# Side-chain changes in a minibinder against a Methylophaga exonuclease domain

The target is an exonuclease domain-containing protein from Methylophaga, possibly represented here by just one domain. Its binding site combines a cluster of acidic residues with exposed aromatic side chains and a partly hydrophobic helical flank. The binder is a helical miniprotein of 80 residues.

Target sequence: MSQLPIFLDFEASSLSYKSHPIEVAWSDTTGKIVSFLIKPEPSWTDWDEYAEKSIHLISREKLINEGFPAGMVIEKMTQALNDSKVYTSDASFDSMWCQKLFDCDPISKSLPFQFGDFHSLLENHFGVEGMPSKSTMLITQKRVRKDIGMRHRAAADVQYLRDLYISLISGY

Starting binder sequence: MSEIEKYKAITAKLPKSEEILMELARKAPSGEELLELIKKNFSLEEFFEFLEDIAYWKISSGGTPFRYLAEIYERWKEEE

Folding the sequences together gives this model.
Amino acid sequence: MSQLPIFLDFEASSLSYKSHPIEVAWSDTTGKIVSFLIKPEPSWTDWDEYAEKSIHLISREKLINEGFPAGMVIEKMTQALNDSKVYTSDASFDSMWCQKLFDCDPISKSLPFQFGDFHSLLENHFGVEGMPSKSTMLITQKRVRKDIGMRHRAAADVQYLRDLYISLISGY
Amino acid sequence: MSEIEKYKAITAKLPKSEEILMELARKAPSGEELLELIKKNFSLEEFFEFLEDIAYWKISSGGTPFRYLAEIYERWKEEE
């Protein structure tokens, strides 16, 4: 099997511009998924209880007690993703959270990889004229989502993108 | 209006509606405040149609922002 694209997702304290990342996950070129809870930096004070209770289901206490220091997560991401194109469902939000994380690096705040749009990845593969039909897209999305058990975490979102990509490329 | 004409009208509004919605999401300090801001800018039907179009057009129904907005839609629908 050829190499898979790298998929990535963040969970965050809220959608606001004051938000901070709380979890990151990505899949490597073999399709293996890794994830890290991110310990809040002292200045990261944004917390939306609605997001906690309805969206990510991760308490701030869990992040404080079990999260990895931002510096360690930055190191892991850099080692795994350096010079890569990383695909996400919404690069504008994920890049915002990613930059917030990398701003914690005391030396370099530049991201060592580039974000790409999932839709553009499909267009590059199929060409505009070869894109799957609307009905094929919706059926495949529904099927892949049905198979995913944990829906509130970054790893589940990454699994969704990976499995959707594989399904579409395989000719579903 | 035909199904094709309805679809074209929705998709012609989608870039501006998405821009407005994402700006509201970035400005709102909480999901409760975001819900109230969305109510001021959309009807429930318009919001649903927008979410459906995002799922199709961006192929991103599993992403964190979409999941957040979908949960807000469900909450609004329950309030009726």
């Amino acid at each position: 099997m050829s190499q898979l694209p790298i998929f990535l997702d963040f969970e965050a304290s809220s959608l606001s511009y004051k938000s901070h990342p709380i979890e990151v996950a990505w899949s490597d070129t073999t399709g293996k998924i890794v994830s890290f809870l991110i310990k809040p930096e002292p200045s990261w004070t944004d917390w939306d209880e609605y997001a906690e209770k309805s969206i990510h289901l991760i308490s701030r206490e869990k992040l404080i007690n079990e999260g990895f220091p931002a510096g360690m997560v930055i190191e892991k991401m850099t080692q795994a993703l350096n010079d890569s194109k990383v695909y996400t469902s919404d690069a504008s939000f994920d890049s915002m959270w990613c930059q917030k994380l990398f701003d914690c690096d005391p030396i370099s705040k530049s991201l060592p990889f580039q974000f790409g749009d999932f839709h553009s990845l499909l267009e590059n593969h199929f060409g505009v004229e070869g894109m799957p039909s609307k009905s094929t897209m919706l059926i495949t999305q529904k099927r892949v989502r049905k198979d995913i058990g944990m829906r509130h975490r970054a790893a589940a979102d990454v699994q969704y993108l990976r499995d959707l990509y594989i399904s579409l490329i395989s000719g579903y | 209006m035909s199904e094709i004409e309805k679809y074209k009208a929705i998709t012609a509004k989608l870039p501006k509606s998405e821009e407005i919605l994402m700006e509201l999401a970035r400005k709102a300090p909480s999901g409760e405040e975001l819900l109230e801001l969305i109510k001021k800018n959309f009807s429930l039907e318009e919001f649903f149609e927008f979410l459906e179009d995002i799922a199709y057009w961006k192929i991103s129904s599993g992403g964190t922002p979409f999941r957040y907005l979908a949960e807000i839609y469900e909450r609004w629908k329950e309030e009726e």

All structures and effects described here come from a structural model and remain unverified by experiment. Each trial mutates the incumbent, the best design up to that point.

## Trial 1. T64→K

The binder's T64, in helix 4, hydrogen-bonds to the target's D9, E11 and F10 backbone and rests against W97. Computed against the incumbent, T64→K is negative for binding. The lysine forms salt bridges with the target's D9, E11 and D157, but the bond to F10 disappears, as does one from the binder's R67 to the target's I55 backbone. Although the charge is complementary, a long side chain probably fits this spot less well than threonine.

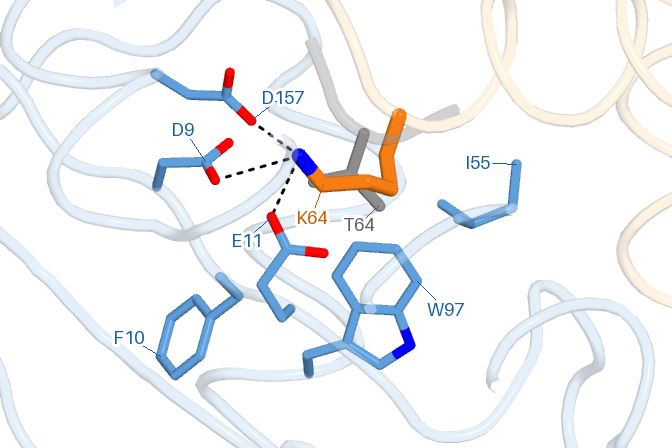
T64→K, with the old side chain in gray, the new in orange, and target residues including D9, F10, E11 and D157 in blue. These views use one predicted model apiece and draw its polar contacts as dashes; the description keeps to bonds found in a majority of the models.

## Trial 2. G63→D

G63, in the binder loop before helix 4, only grazes the target's D9, S89 and D157. Placed in the incumbent, G63→D shifts predicted binding unfavorably. The aspartate meets the target's S89 but lies near D90, and the neighboring binder residues T64 and P65 lose contacts with target D9 and D90, respectively. Charge repulsion is a likely cause, perhaps compounded by the loss of glycine's flexibility.

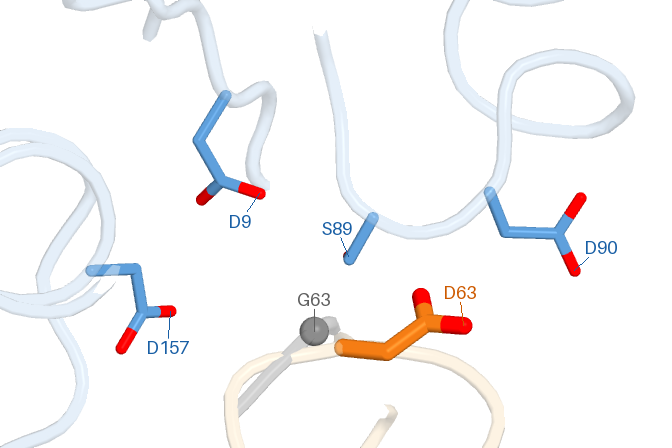
G63→D beside the target's D9, S89, D90 and D157.

## Trial 3. R26→E/I59→M

In the binder's helix 1, R26 hydrogen-bonds to the target's S92, lies against F93 and pairs backbones with Y17. The binder's loop residue I59 occupies a patch formed by target F118, H119, L122 and M137. The model's verdict on R26→E/I59→M is detrimental. Methionine keeps the same partners, whereas glutamate is left only touching Y17. The lost arginine interactions are the more visible explanation, though the mutations are not separated.

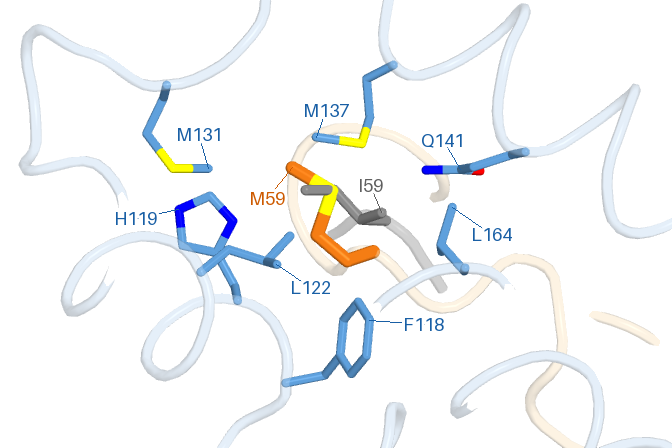
I59→M among the target's F118, H119, L122 and M137.

## Trial 4. A55→N/T64→R

The binder's A55, in helix 3, hydrogen-bonds through its backbone to the target's Q141, while T64 engages target D9, F10, E11 and W97. With A55→N/T64→R, the modelled interaction is undermined. Asparagine loses the Q141 bond. Arginine makes a salt bridge with the target's E11 but gives up the bonds to D9 and F10. This echoes the lysine result, although either mutation could be responsible.

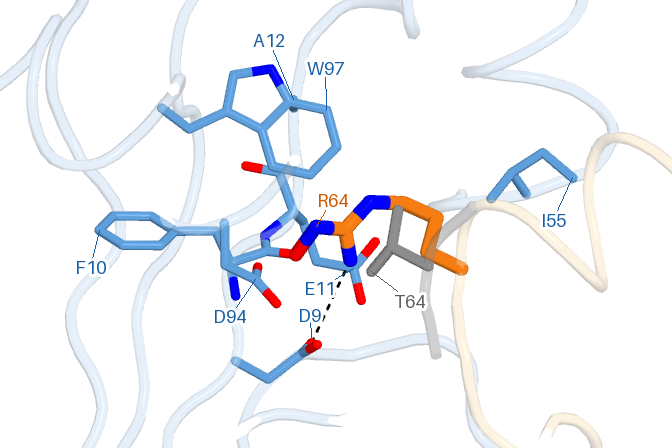
T64→R near the target's D9, F10, E11, I55 and W97.

## Trial 5. Y7→D/Y68→L

The binder's Y7, in helix 1, just brushes the target's K134. Y68, in helix 4, nestles among target L15, Y50, A51 and I55 and hydrogen-bonds to D48. The Y7→D/Y68→L variant is predicted to bind less strongly than the incumbent. Aspartate finds no stable partner, and leucine loses the target's Y50 and D48. Tyrosine's reach and hydroxyl plausibly matter at position 68, but a contribution from position 7 cannot be excluded.

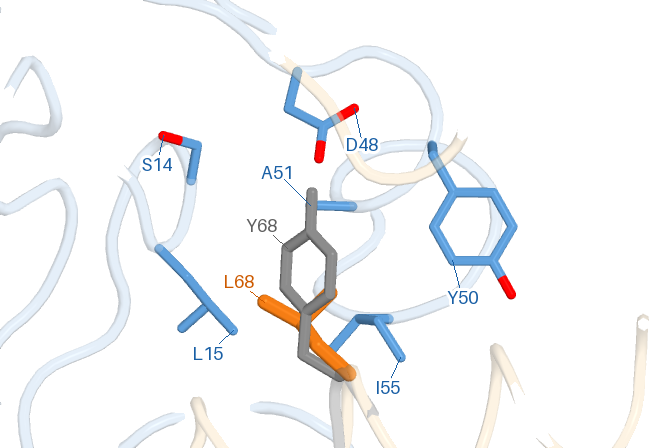
Y68→L with the target's L15, D48, Y50, A51 and I55.

## Trial 6. F48→A/S60→A

The binder's F48, in helix 3, has no lasting contact with the target, and the loop residue S60 sits against the target's S89. In the computed comparison, F48→A/S60→A is essentially flat for binding, and the incumbent stays. A48 remains out of contact and A60 still meets S89, suggesting that neither the ring nor the hydroxyl contributes much here.

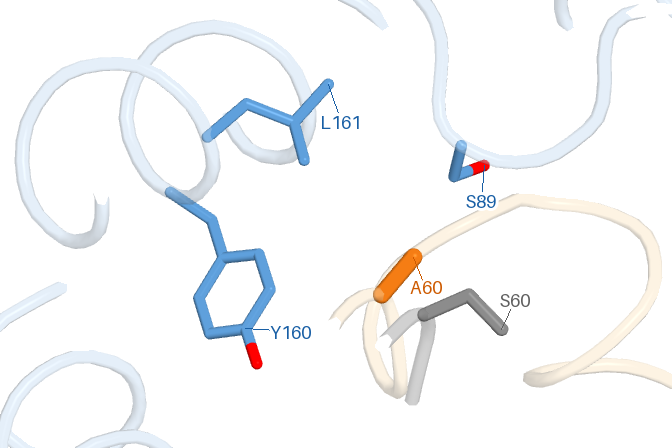
S60→A near the target's S89, Y160 and L161.

## Trial 7. P65→L/R67→K

In the binder's helix 4, P65 touches the target's L15, D90 and F93. R67 forms salt bridges with target E11 and D157, contacts H152, and bonds to the I55 and R151 backbones. Introducing P65→L/R67→K leaves predicted binding about where it was, and the pair is not retained. Leucine keeps only F93, but lysine preserves the salt bridges. Conserving the positive charge may be what makes the exchange tolerable.

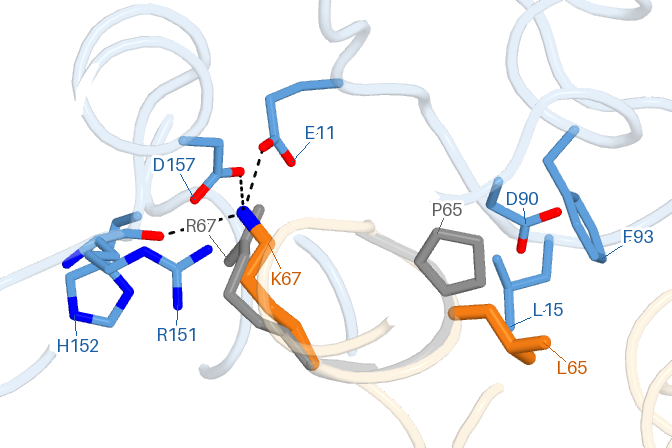
P65→L/R67→K with the target's E11, L15, D90, F93 and D157.

## Trial 8. I59→A

The binder's I59 fills the space against the target's F118, H119, L122 and M137. The model judges I59→A beneficial, and the variant becomes the incumbent. Alanine reaches the same patch and adds a backbone hydrogen bond to the target's Q141. Nearby, the binder's S60 meets target F118 and the G62 backbone bonds to target S89, although T64 loses side-chain bonds. A smaller residue appears to let the loop settle closer to the target.

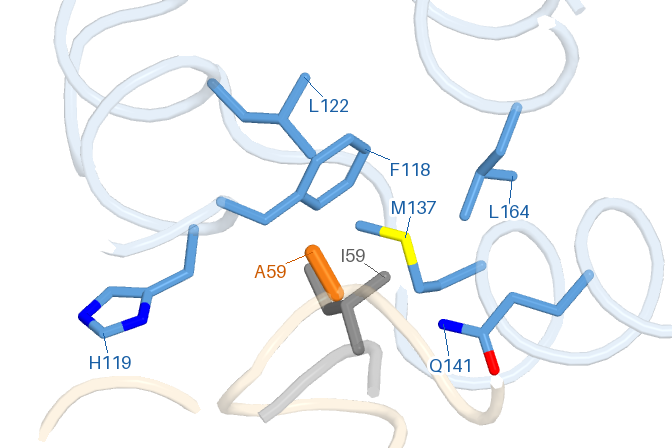
I59→A beside the target's F118, H119, L122, M137 and Q141.

## Trial 9. M22→V/Y56→Q

The binder's M22, in helix 1, leans on the target's F93, while Y56, in helix 3, now covers target S133, K134 and M137. As a result of M22→V/Y56→Q, the predicted interaction is weakened. Valine still meets F93, but glutamine retains only K134, and the binder's D53 loses its salt bridge to that lysine. Removing the broad aromatic surface may loosen helix 3, though the valine could share responsibility.

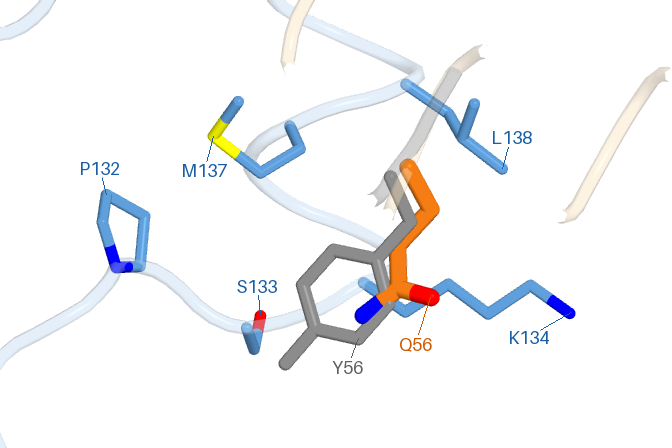
Y56→Q with the target's S133, K134, M137 and L138.

## Trial 10. Y56→L/R67→V

The binder's Y56 lies across the target's S133, K134 and M137, and R67 pairs with the target's acidic E11 and D157. The Y56→L/R67→V variant is expected to bind more weakly than the incumbent. Leucine keeps K134 and M137, yet the binder's D53 again loses its salt bridge. Valine touches target I55 and H152 but cannot pair with the carboxylates. Both the missing charge and the missing ring are plausible causes.

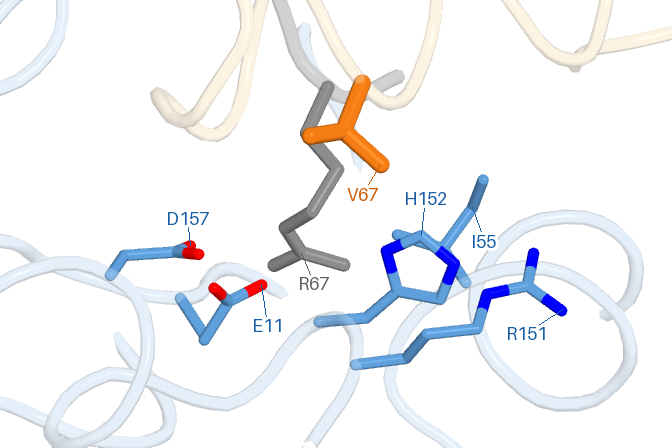
R67→V near the target's E11, I55, H152 and D157.

## Trial 11. E18→Q/A55→Y

The binder's E18, in helix 1, lies near the like-charged target D90, and the A55 backbone bonds to target Q141. Relative to the incumbent, E18→Q/A55→Y computes as negative for binding. Glutamine removes the repulsion but gains no partner, and tyrosine keeps only the existing backbone bond. The binder's A59 and G62 lose the backbone bonds acquired in trial 8, so bulk at position 55 may displace the loop.

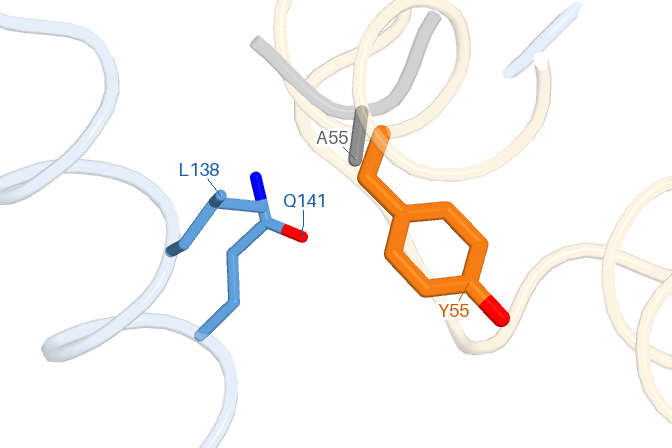
A55→Y beside the target's L138 and Q141.

## Trial 12. E52→K/A59→E

The binder's E52, in helix 3, contacts the target's L138, while A59 sits in the F118 patch and bonds to target Q141. Built into the incumbent, E52→K/A59→E moves predicted binding unfavorably. Lysine loses touch with the target. Glutamate hydrogen-bonds to target H119, but its backbone bond to Q141 is gone. A carboxylate probably suits this largely nonpolar patch poorly, though the charge reversal at position 52 may also contribute.

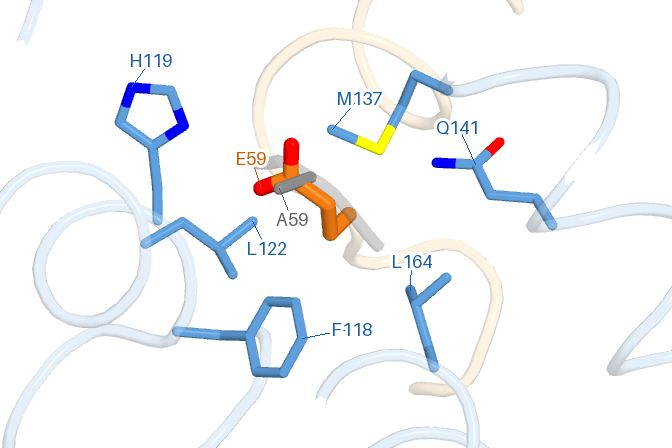
A59→E among the target's F118, H119, L122, M137 and Q141.

## Trial 13. R67→K/E71→H

The binder's R67 forms salt bridges with the target's E11 and D157, and E71, one helical turn away, touches target I55. The computed verdict on R67→K/E71→H is beneficial, and both mutations are carried forward. Lysine maintains the salt bridges, while histidine hydrogen-bonds to the target's Y50 and lies against S54 and I55. These added contacts offer a reasonable explanation, but neither mutation is tested alone.

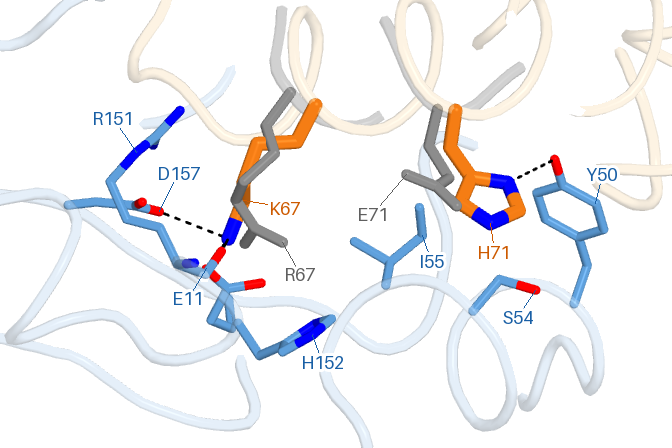
R67→K/E71→H with the target's E11, Y50, S54, I55 and D157.

## Trial 14. G31→N

G31, in the binder's helix 2, hydrogen-bonds through its backbone to the target's D48. With G31→N, the modelled interaction is severely undermined. Asparagine bonds to D48 through its side chain instead, and helix 1 contacts rearrange: the binder's E23 loses target Y17, and A25 loses target L15. The close approach here probably leaves little room for a side chain, or needs a backbone shape that favors glycine.

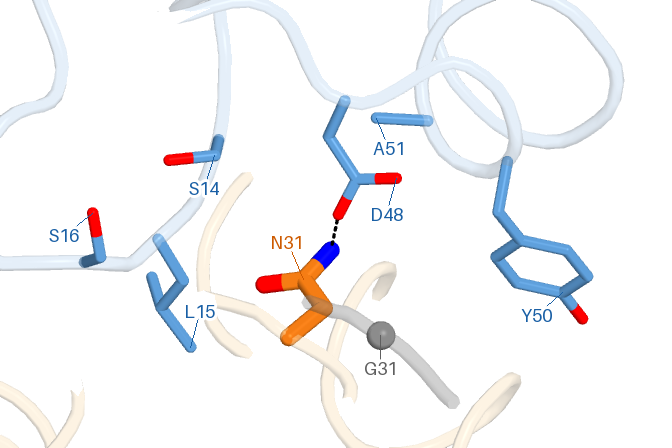
G31→N near the target's S14, L15, S16 and D48.

## Trial 15. E18→Y/E32→Y

The binder's E18 remains close to the target's acidic D90, and E32, in helix 2, rests on target Y50. The E18→Y/E32→Y variant is predicted to bind more strongly and replaces the incumbent. Y18 touches and hydrogen-bonds to D90, while Y32 keeps the Y50 contact and the binder's Y68 regains it. Exchanging a repulsion for a hydrogen bond may help, as may aromatic packing around Y50; their shares are unresolved.

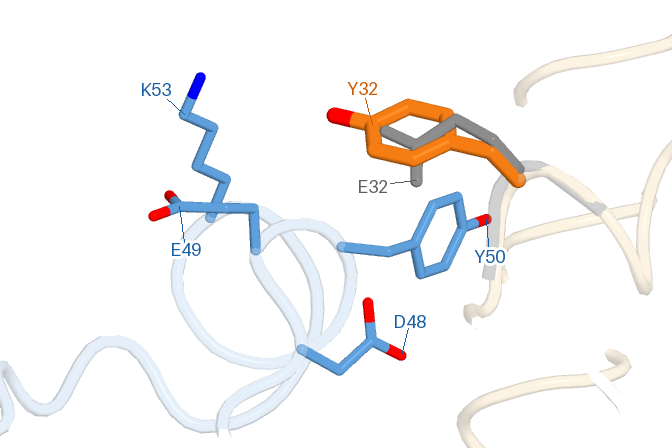
E32→Y beside the target's D48, E49, Y50 and K53.

## Trial 16. S61→Q

The binder's loop residue S61 bonds through its backbone to the target's Q141, R145 and Y160, and through its hydroxyl to Y160. Computed against the incumbent, S61→Q is roughly neutral for binding, so serine stays. Glutamine bonds to Q141 with its side chain and keeps the backbone bond to Y160, while the binder's K58 loses its salt bridge with target D90. Gains and losses seem to balance.

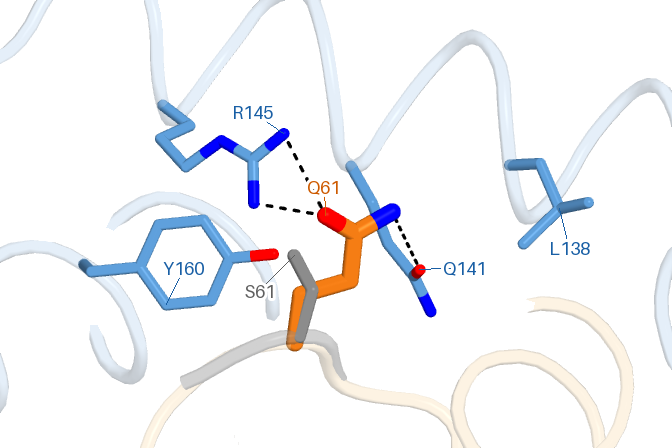
S61→Q with the target's Q141, R145 and Y160.

## Trial 17. R75→S

R75, late in the binder's helix 4, lies against the target's Y50. Placing R75→S in the incumbent leaves predicted binding nearly unchanged, and it is not adopted. Serine makes no persistent target contact. The arginine is probably dispensable because the binder's Y32, Y68, H71 and I72 already surround Y50.

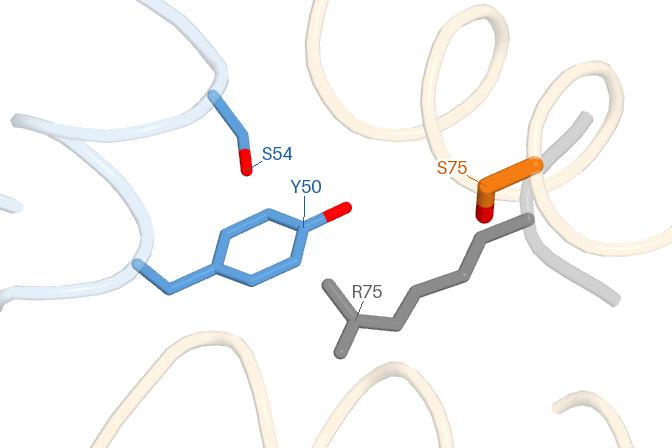
R75→S near the target's Y50 and S54.

## The resulting design and what the predictions favor

The best design comes from trial 15 and carries E18→Y/E32→Y/I59→A/R67→K/E71→H. Its predicted binding is far better than that of the starting design, and its interface is modelled with confidence.

Final binder sequence: MSEIEKYKAITAKLPKSYEILMELARKAPSGYELLELIKKNFSLEEFFEFLEDIAYWKASSGGTPFKYLAHIYERWKEEE

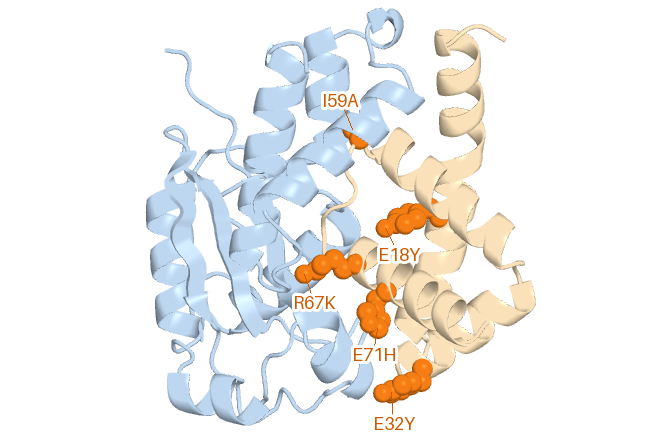
The whole final complex, with the target in pale blue, the binder in pale orange and side chains that differ from the start as orange spheres.

The predictions favor small residues where the binder's backbone approaches the target. The clearest cases, each isolated by a single mutation, are glycine at position 31 beside target D48, alanine at 59 against the F118 patch, and glycine rather than aspartate at 63. Alanine at 55, next to target Q141, fits the same pattern on weaker evidence.

At the target's acidic cluster, the model prefers compact, polar threonine at binder position 64 and a positive residue at 67 to pair with target E11 and D157. Evidence from paired mutations also supports tyrosine at binder position 56 over target K134 and M137, tyrosines at 32 and 68 and histidine at 71 around target Y50, tyrosine at 18 beside target D90, and arginine at 26 against target S92 and F93. Binder positions 48, 60, 61 and 75 tolerate the substitutions tried.

The predictions argue against acidic side chains near the target's D90 or in its F118 patch, long basic residues at binder position 64, and added bulk where the backbone already lies close to the target, above all at position 31.